The surface this binder covers is a largely hydrophobic patch on the transcription termination/antitermination protein NusG. Aromatic and aliphatic side chains from strands and loops form its floor, and arginines stand at its edges. The binder is a helical miniprotein of 84 residues.

Here is the target: MTDAGANAWFVAETQSRQERVAEAHLRRQGFETFLPQFRCLRRHARRTEMVSRPLFPGYVFVGLDPAQSRWRSVNGTVGCRRLVAFGDQPLPLPMRVLEALRGRQDAEGFIHMEDPLDKLPQGAPLRVTQGPFADLVGLFQTRDDAMRVILLLDLLGRPTRVTLPAHSVAAA

And here is the starting design: MTLKEKQLNVLLLLVEAARELAEEAFKNLEDPKKAMEEFNKMLDESVAKFKKAKNEDEEDKAMADFLHDSIVKIGKIQEKYKKR

Predicted structure:
């Protein structure tokens, strides 16, 4: 049901520490929401415990159709301050951001902060999932940085080192 | 890998996404290359702010500021460089 129809995603600024309250009230109005959270260890009073924290404190993502006039009701929703906009134009969240975050979610919905590419041996097969090389399988060579990987692809019979965004590859 | 390093990896992923969005948003402006240069400077500053953070509160603020500032900056640059 939730994945049927948000034509675009946007960012709602929330009141301090009211991200879940805002999410609940937005959902009651029929908006799709996504609150990216991760689990981390917190040391407090000399104890360590597992807690969940928003990846972006003070913000929640909202799926909506900006052509519908009711999107302005976000600004009046309990827990919300405003939809992030420039003037009267809400500014969309790139779908690549949403896809990257959702692709890191575990079964309980929390963002997995470890990157599985950090554990790959050289030569591991990776499938390119996006871009001009989509569906090709290349051999992992190394990470170029936190965001990019270098694969060895067979392009027209030639082994070629190609730098690709890390989010555009997956295990083959 | 530390939690901060894991957060940095996610931040850098999001920085690349913001760069791609800006490239599309700026392609029809008066001076797209200068618009991108200005935006990239803001992205570099956001990453530097996170790296310089000394505790979780500063790290959280840097993440939140990146999200807000990148969106708002696109709008500001579009107004600054719009064709007449």

The binder's helix 1 runs from the target's F38 and M113 toward P94 and R96, while helix 3 crosses the target's R53, F56, Y59 and F61. Each trial mutates the best design so far, which we call the reference. Structures and outcomes alike are computed: every verdict comes from a score of the predicted interface, and nothing is measured.

## Trial 1: positions 3 and 71

We begin with L3->K/I71->V, which comes out far behind in the prediction. In the reference, L3 on helix 1 rests against the target's F38 and C40, and I71 on helix 3 against its V11, V84 and L91. The variant cannot be placed reliably. Adding charge at one hydrophobic contact and trimming another could both hurt.

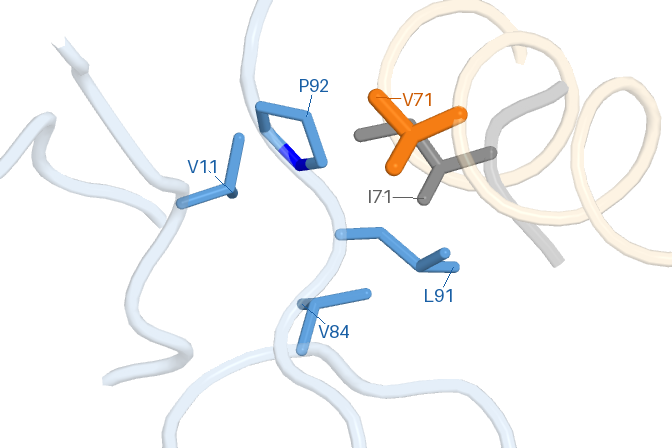
I71->V near target V11, V84, L91 and P92, with the old side chain gray, the new one orange and target residues blue. The close-ups each come from a single predicted structure, whose polar contacts are dashed; the text counts only contacts that most of the models share.

## Trial 2: positions 7 and 76

Q7->M/K76->E is superior by the score. Position 7 still meets the target's M113, now with a nonpolar side chain that plausibly suits it better. On helix 3, K76 only grazes the target's F86, whereas E76 settles against it. Either mutation may be responsible, and both enter the reference.

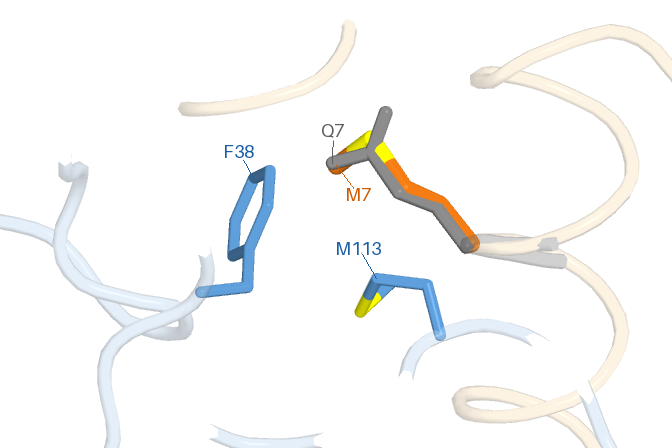
Q7->M beside target F38 and M113.

## Trial 3: positions 77 and 78

With I77->L/Q78->R, the prediction is about level. Neither helix 3 position holds a lasting contact with the target, before or after, which may explain the indifference. Elsewhere the binder's N9 comes to rest on the target's A146, without evident benefit. The reference stays.

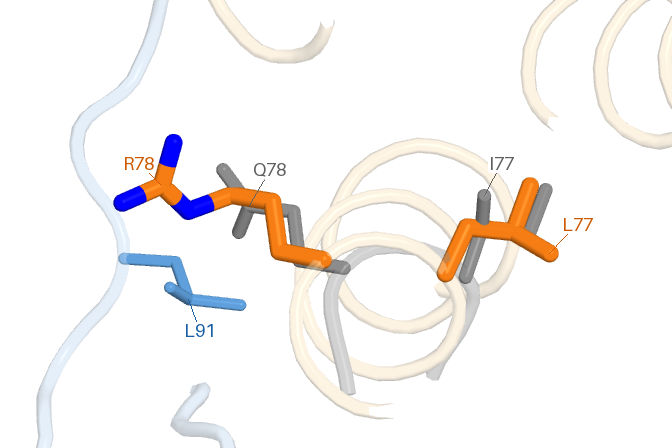
I77->L/Q78->R, shown with target L91.

## Trial 4: positions 9 and 67

N9->D/L67->V proves far inferior by the score. On helix 1, D9 loses a faint contact with the target's A146. In the middle of helix 3, L67 reaches the target's V11, F56, Y59 and F61, while valine retains only F56. A shorter side chain probably underfills this aromatic hollow, although the aspartate may share the blame.

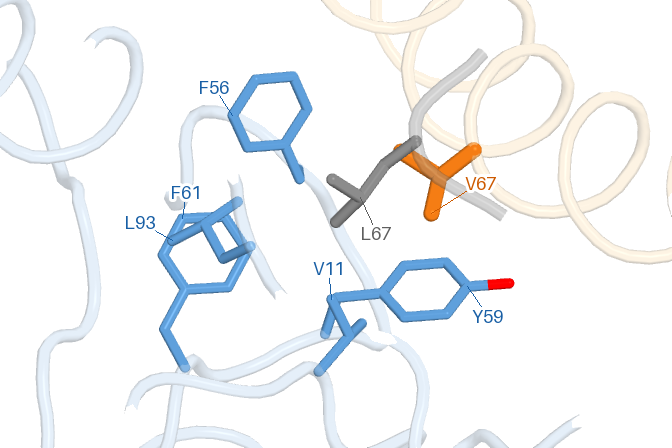
L67->V among target V11, F56, Y59, F61 and L93.

## Trial 5: positions 60 and 64

Next is D60->L/A64->E, and it falls far behind in the prediction. Along helix 3, D60 forms a salt bridge with the target's R53 and touches its P57, and A64 lies against its Y59. The variant has no trustworthy pose. Leucine cannot pair with arginine, and glutamate brings bulk and charge where a methyl group fits, so either could be costly.

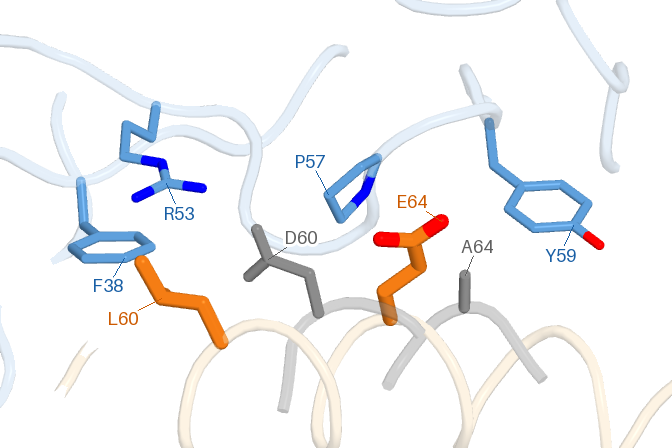
D60->L/A64->E with target F38, R53, P57 and Y59.

## Trial 6: positions 20 and 67

By the score, E20->Y/L67->R is far inferior, and no dependable arrangement emerges. Tyrosine removes the charge that pairs the binder's E20 with the target's R96. Arginine introduces charge where L67 sits among the target's aromatic rings. Both are plausible liabilities.

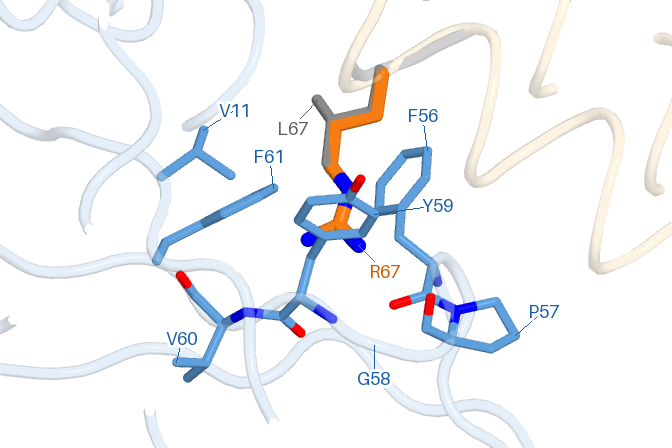
L67->R laid onto the earlier design's pose, with target residues including V11, F56, Y59 and F61.

## Trial 7: positions 64 and 67

A64->L/L67->K lands far behind in the prediction. Its placement is uncertain, so we reason from the old contacts. Leucine at 64 may crowd the target's Y59, and one helical turn along, lysine would have to bury a charge near the target's F56 and F61.

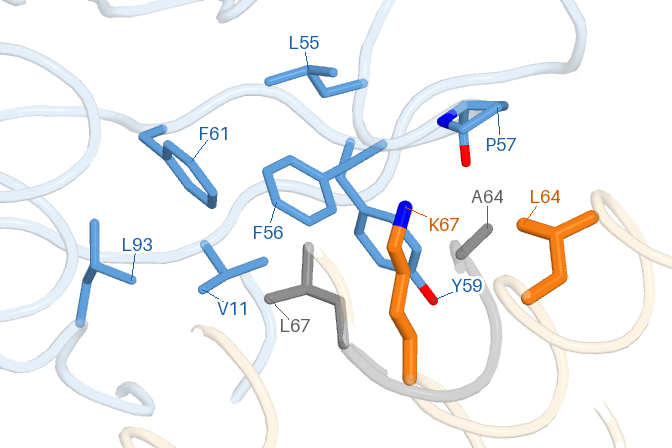
A64->L/L67->K with target residues including F56, P57, Y59 and F61.

## Trial 8: positions 12 and 16

L12->F/E16->D roughly ties with the reference. On helix 1, L12 just brushes the target's A146, while the larger F12 lies against its M147 and H167. Meanwhile, shortening E16 gives up contact with the target's M147 and leaves only glancing approaches to its Q130 and H167. Gain and loss may cancel, or this edge may matter little. Neither mutation is kept.

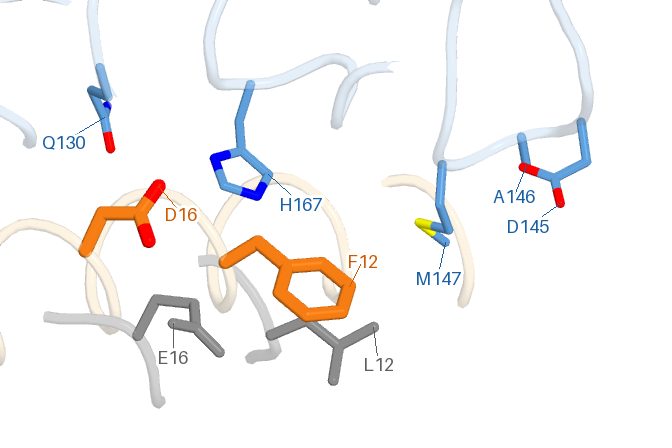
L12->F/E16->D near target Q130, D145, A146, M147 and H167.

## Trial 9: positions 6 and 14

K6->S/L14->W leaves the score essentially unchanged. Serine keeps contact with the target's M113 but loses the salt bridge to its E114. Tryptophan retains leucine's partners on the target, F56, V97 and L101, and adds F61 and L93. There seems to be room for a large ring on this face of helix 1, though any benefit might be offset by the lost bridge. We keep the reference.

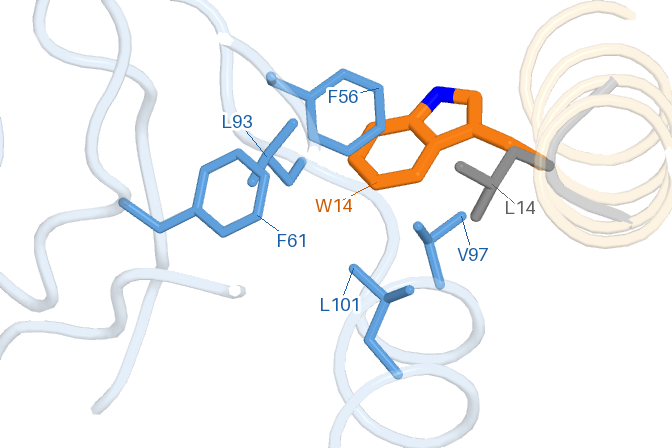
L14->W among target F56, F61, L93, V97 and L101, with the old binder laid onto the new pose.

## Trial 10: positions 12 and 67

The pair L12->F/L67->R comes out far behind in the prediction, with no reliable pose. L12 makes only marginal contact with the target's A146, and phenylalanine there is tolerated in trial 8. Suspicion therefore falls on R67, whose charge would be hard to accommodate in the hydrophobic hollow that leucine fills.

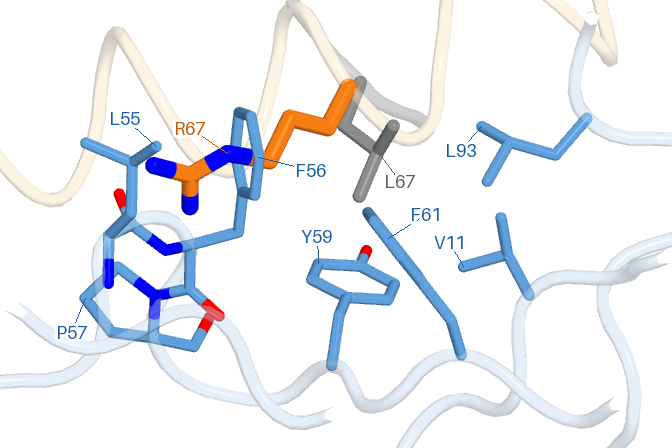
L67->R laid onto the earlier design's pose, with target residues including F56, Y59, F61 and L93.

## Trial 11: positions 9 and 64

N9->Y/A64->L is greatly inferior by the score, and its position on the target is unresolved. N9 scarcely meets the target's A146, so the old contact says little about tyrosine. A64 sits directly against the target's Y59. Crowding there would fit trials 5 and 7 too, though none tests position 64 alone.

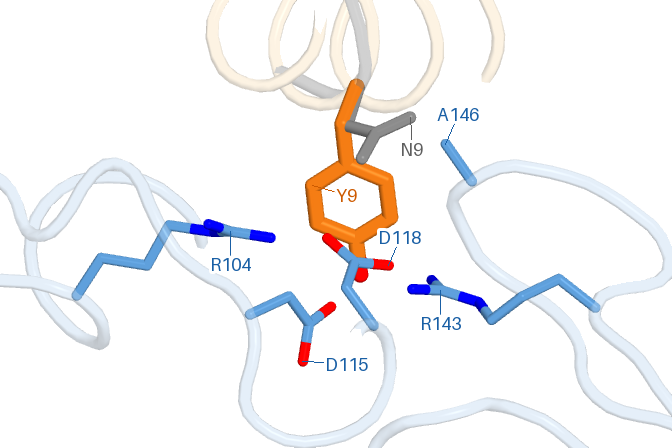
N9->Y laid onto the earlier design's pose, near target R104, D115, D118, R143 and A146.

## Trial 12: positions 13 and 18

Now take L13->M/A18->L, which comes out ahead in the prediction. M13 keeps contact with the target's A100 and exchanges its M147 for R104. A18 has no persistent partner, but leucine reaches the target's P94 and V97. Elsewhere, the binder's L67 loses touch with the target's V11. Wider hydrophobic coverage by helix 1 is a reasonable explanation, though we cannot divide the credit. Both mutations join the reference.

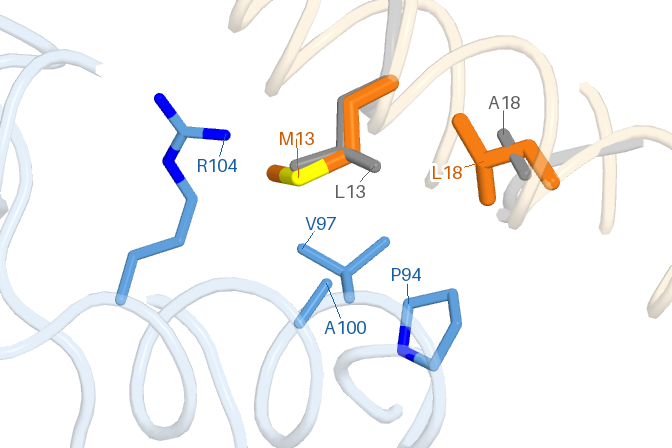
L13->M/A18->L beside target P94, V97, A100 and R104, with the old binder laid onto the new pose.

## Trial 13: positions 2 and 10

Against this new reference, T2->S/V10->S is inferior by the score. Position 2, in a loop, has no steady partner either way. V10 on helix 1 presses against the target's M113, which the smaller, polar serine hardly reaches. That lost nonpolar contact is the likelier cause.

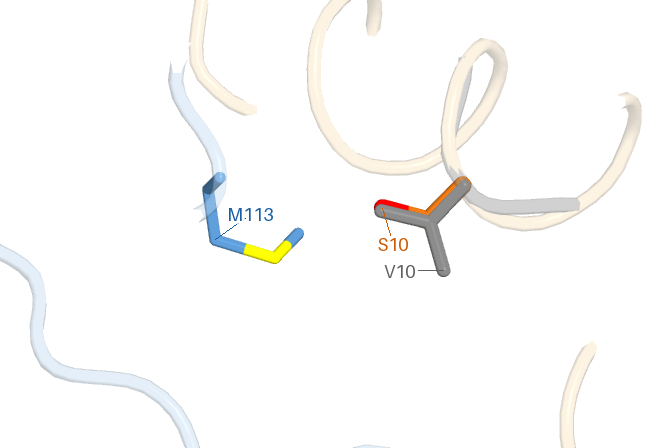
V10->S beside target M113, with the old binder laid onto the new pose.

## Trial 14: positions 6 and 72

K6->R/V72->I finishes about even in the prediction. In the current reference K6 touches the target's M113, and arginine adds a salt bridge to its E114. On helix 3, isoleucine firms up a tenuous contact with the target's V84, and the binder's E56 gains a bridge to the target's R42. These additions bring no clear advantage, perhaps because exposed charges are already well served by water. The reference is unchanged.

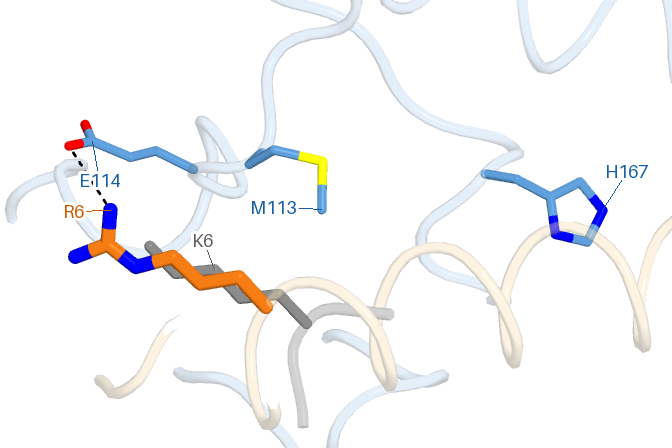
K6->R with target M113, E114 and H167.

## Trial 15: positions 56 and 68

For E56->Q/H68->I, the score is much the same. Glutamine replaces the salt bridge to the target's R53 with a hydrogen bond, and isoleucine meets the target's Y59 and V84 just as histidine does. The binder's E79 also slips off the target's F86. Both helix 3 substitutes appear to do comparable work, and neither is carried forward.

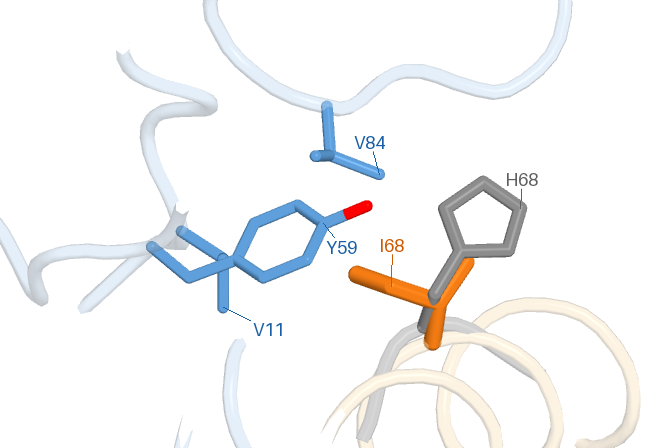
H68->I near target V11, Y59 and V84.

## Trial 16: positions 66 and 76

F66->Y/E76->A comes out behind in the prediction. Either ring at 66 merely skims the target's F56, alanine at 76 still touches its F86, and the binder's E56 gains a salt bridge to the target's R42. The contacts do not explain why these helix 3 mutations lose ground.

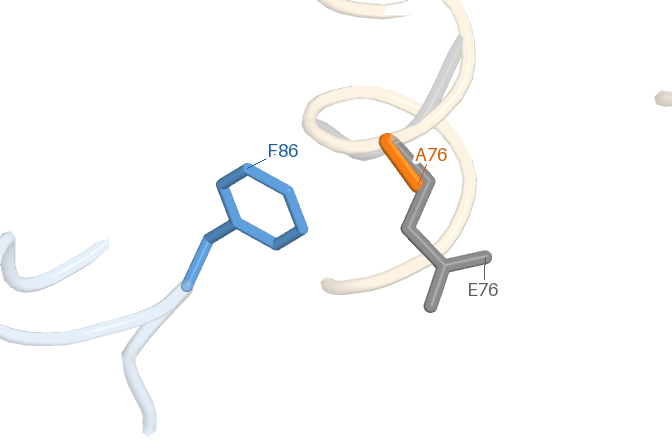
E76->A beside target F86, with the old binder laid onto the new pose.

## Trial 17: positions 18 and 64

L18->A/A64->G is inferior by the score. Returning to alanine at 18 gives up the target's P94 and V97. Glycine at 64 only grazes the target's Y59 and F56, and may also loosen helix 3. The binder's V10 and L67 regain the target's L55 and V11, respectively, but apparently this does not compensate. Either truncation could account for the loss.

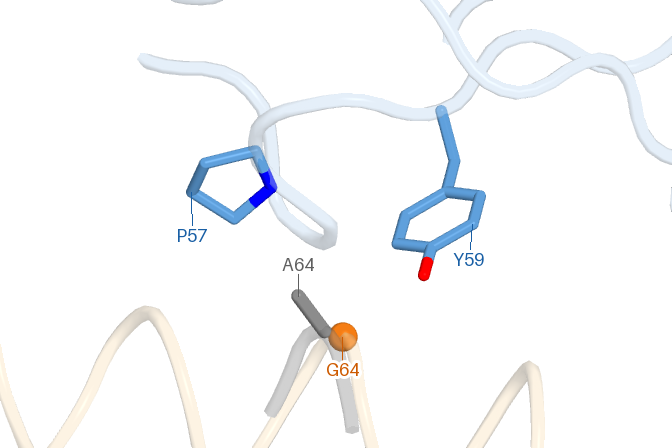
A64->G beside target P57 and Y59.

## What this surface wants

The best design is the one from trial 12. It carries Q7->M/L13->M/A18->L/K76->E and comes out far ahead of the start, with a confidently predicted interface.

Its sequence is: MTLKEKMLNVLLMLVEALRELAEEAFKNLEDPKKAMEEFNKMLDESVAKFKKAKNEDEEDKAMADFLHDSIVKIGEIQEKYKKR

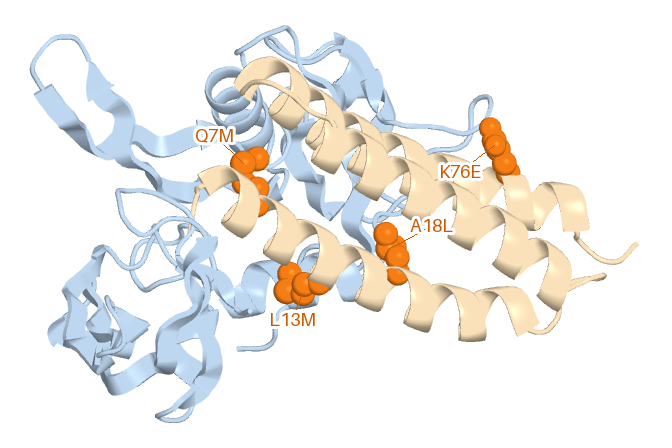
The whole final complex, with the target pale blue, the binder pale orange and the side chains that differ from the start as orange spheres.

The predictions favor two helices with a closely fitted hydrophobic face, though paired mutations make each residue's role an inference. On helix 3, they favor leucine at 67 against the target's F56, Y59 and F61, and a small alanine at 64 against its Y59. The binder's nonpolar M63 and I71 flank this center, and position 68 appears to accept histidine or isoleucine.

On helix 1, they favor nonpolar side chains that reach their partners: L3 at the target's F38 and C40, M7 and V10 at its M113, M13 at its A100 and R104, and L18 at its P94 and V97. Position 14 accommodates leucine or tryptophan. Around the rim, the best design uses acidic residues, with E20 facing the target's R96, E56 and D60 facing its R53, and E76 and E79 resting on its F86.

Extra contacts at the edges bring little predicted return. The changes to avoid are those seen in the variants that fall behind: charging or shortening the binder's L67, enlarging A64 or removing its methyl group, trimming V10, L18 or I71, charging L3, and removing the acids at 20 and 60. The pair F66->Y/E76->A is also disfavored, for reasons the contacts leave open.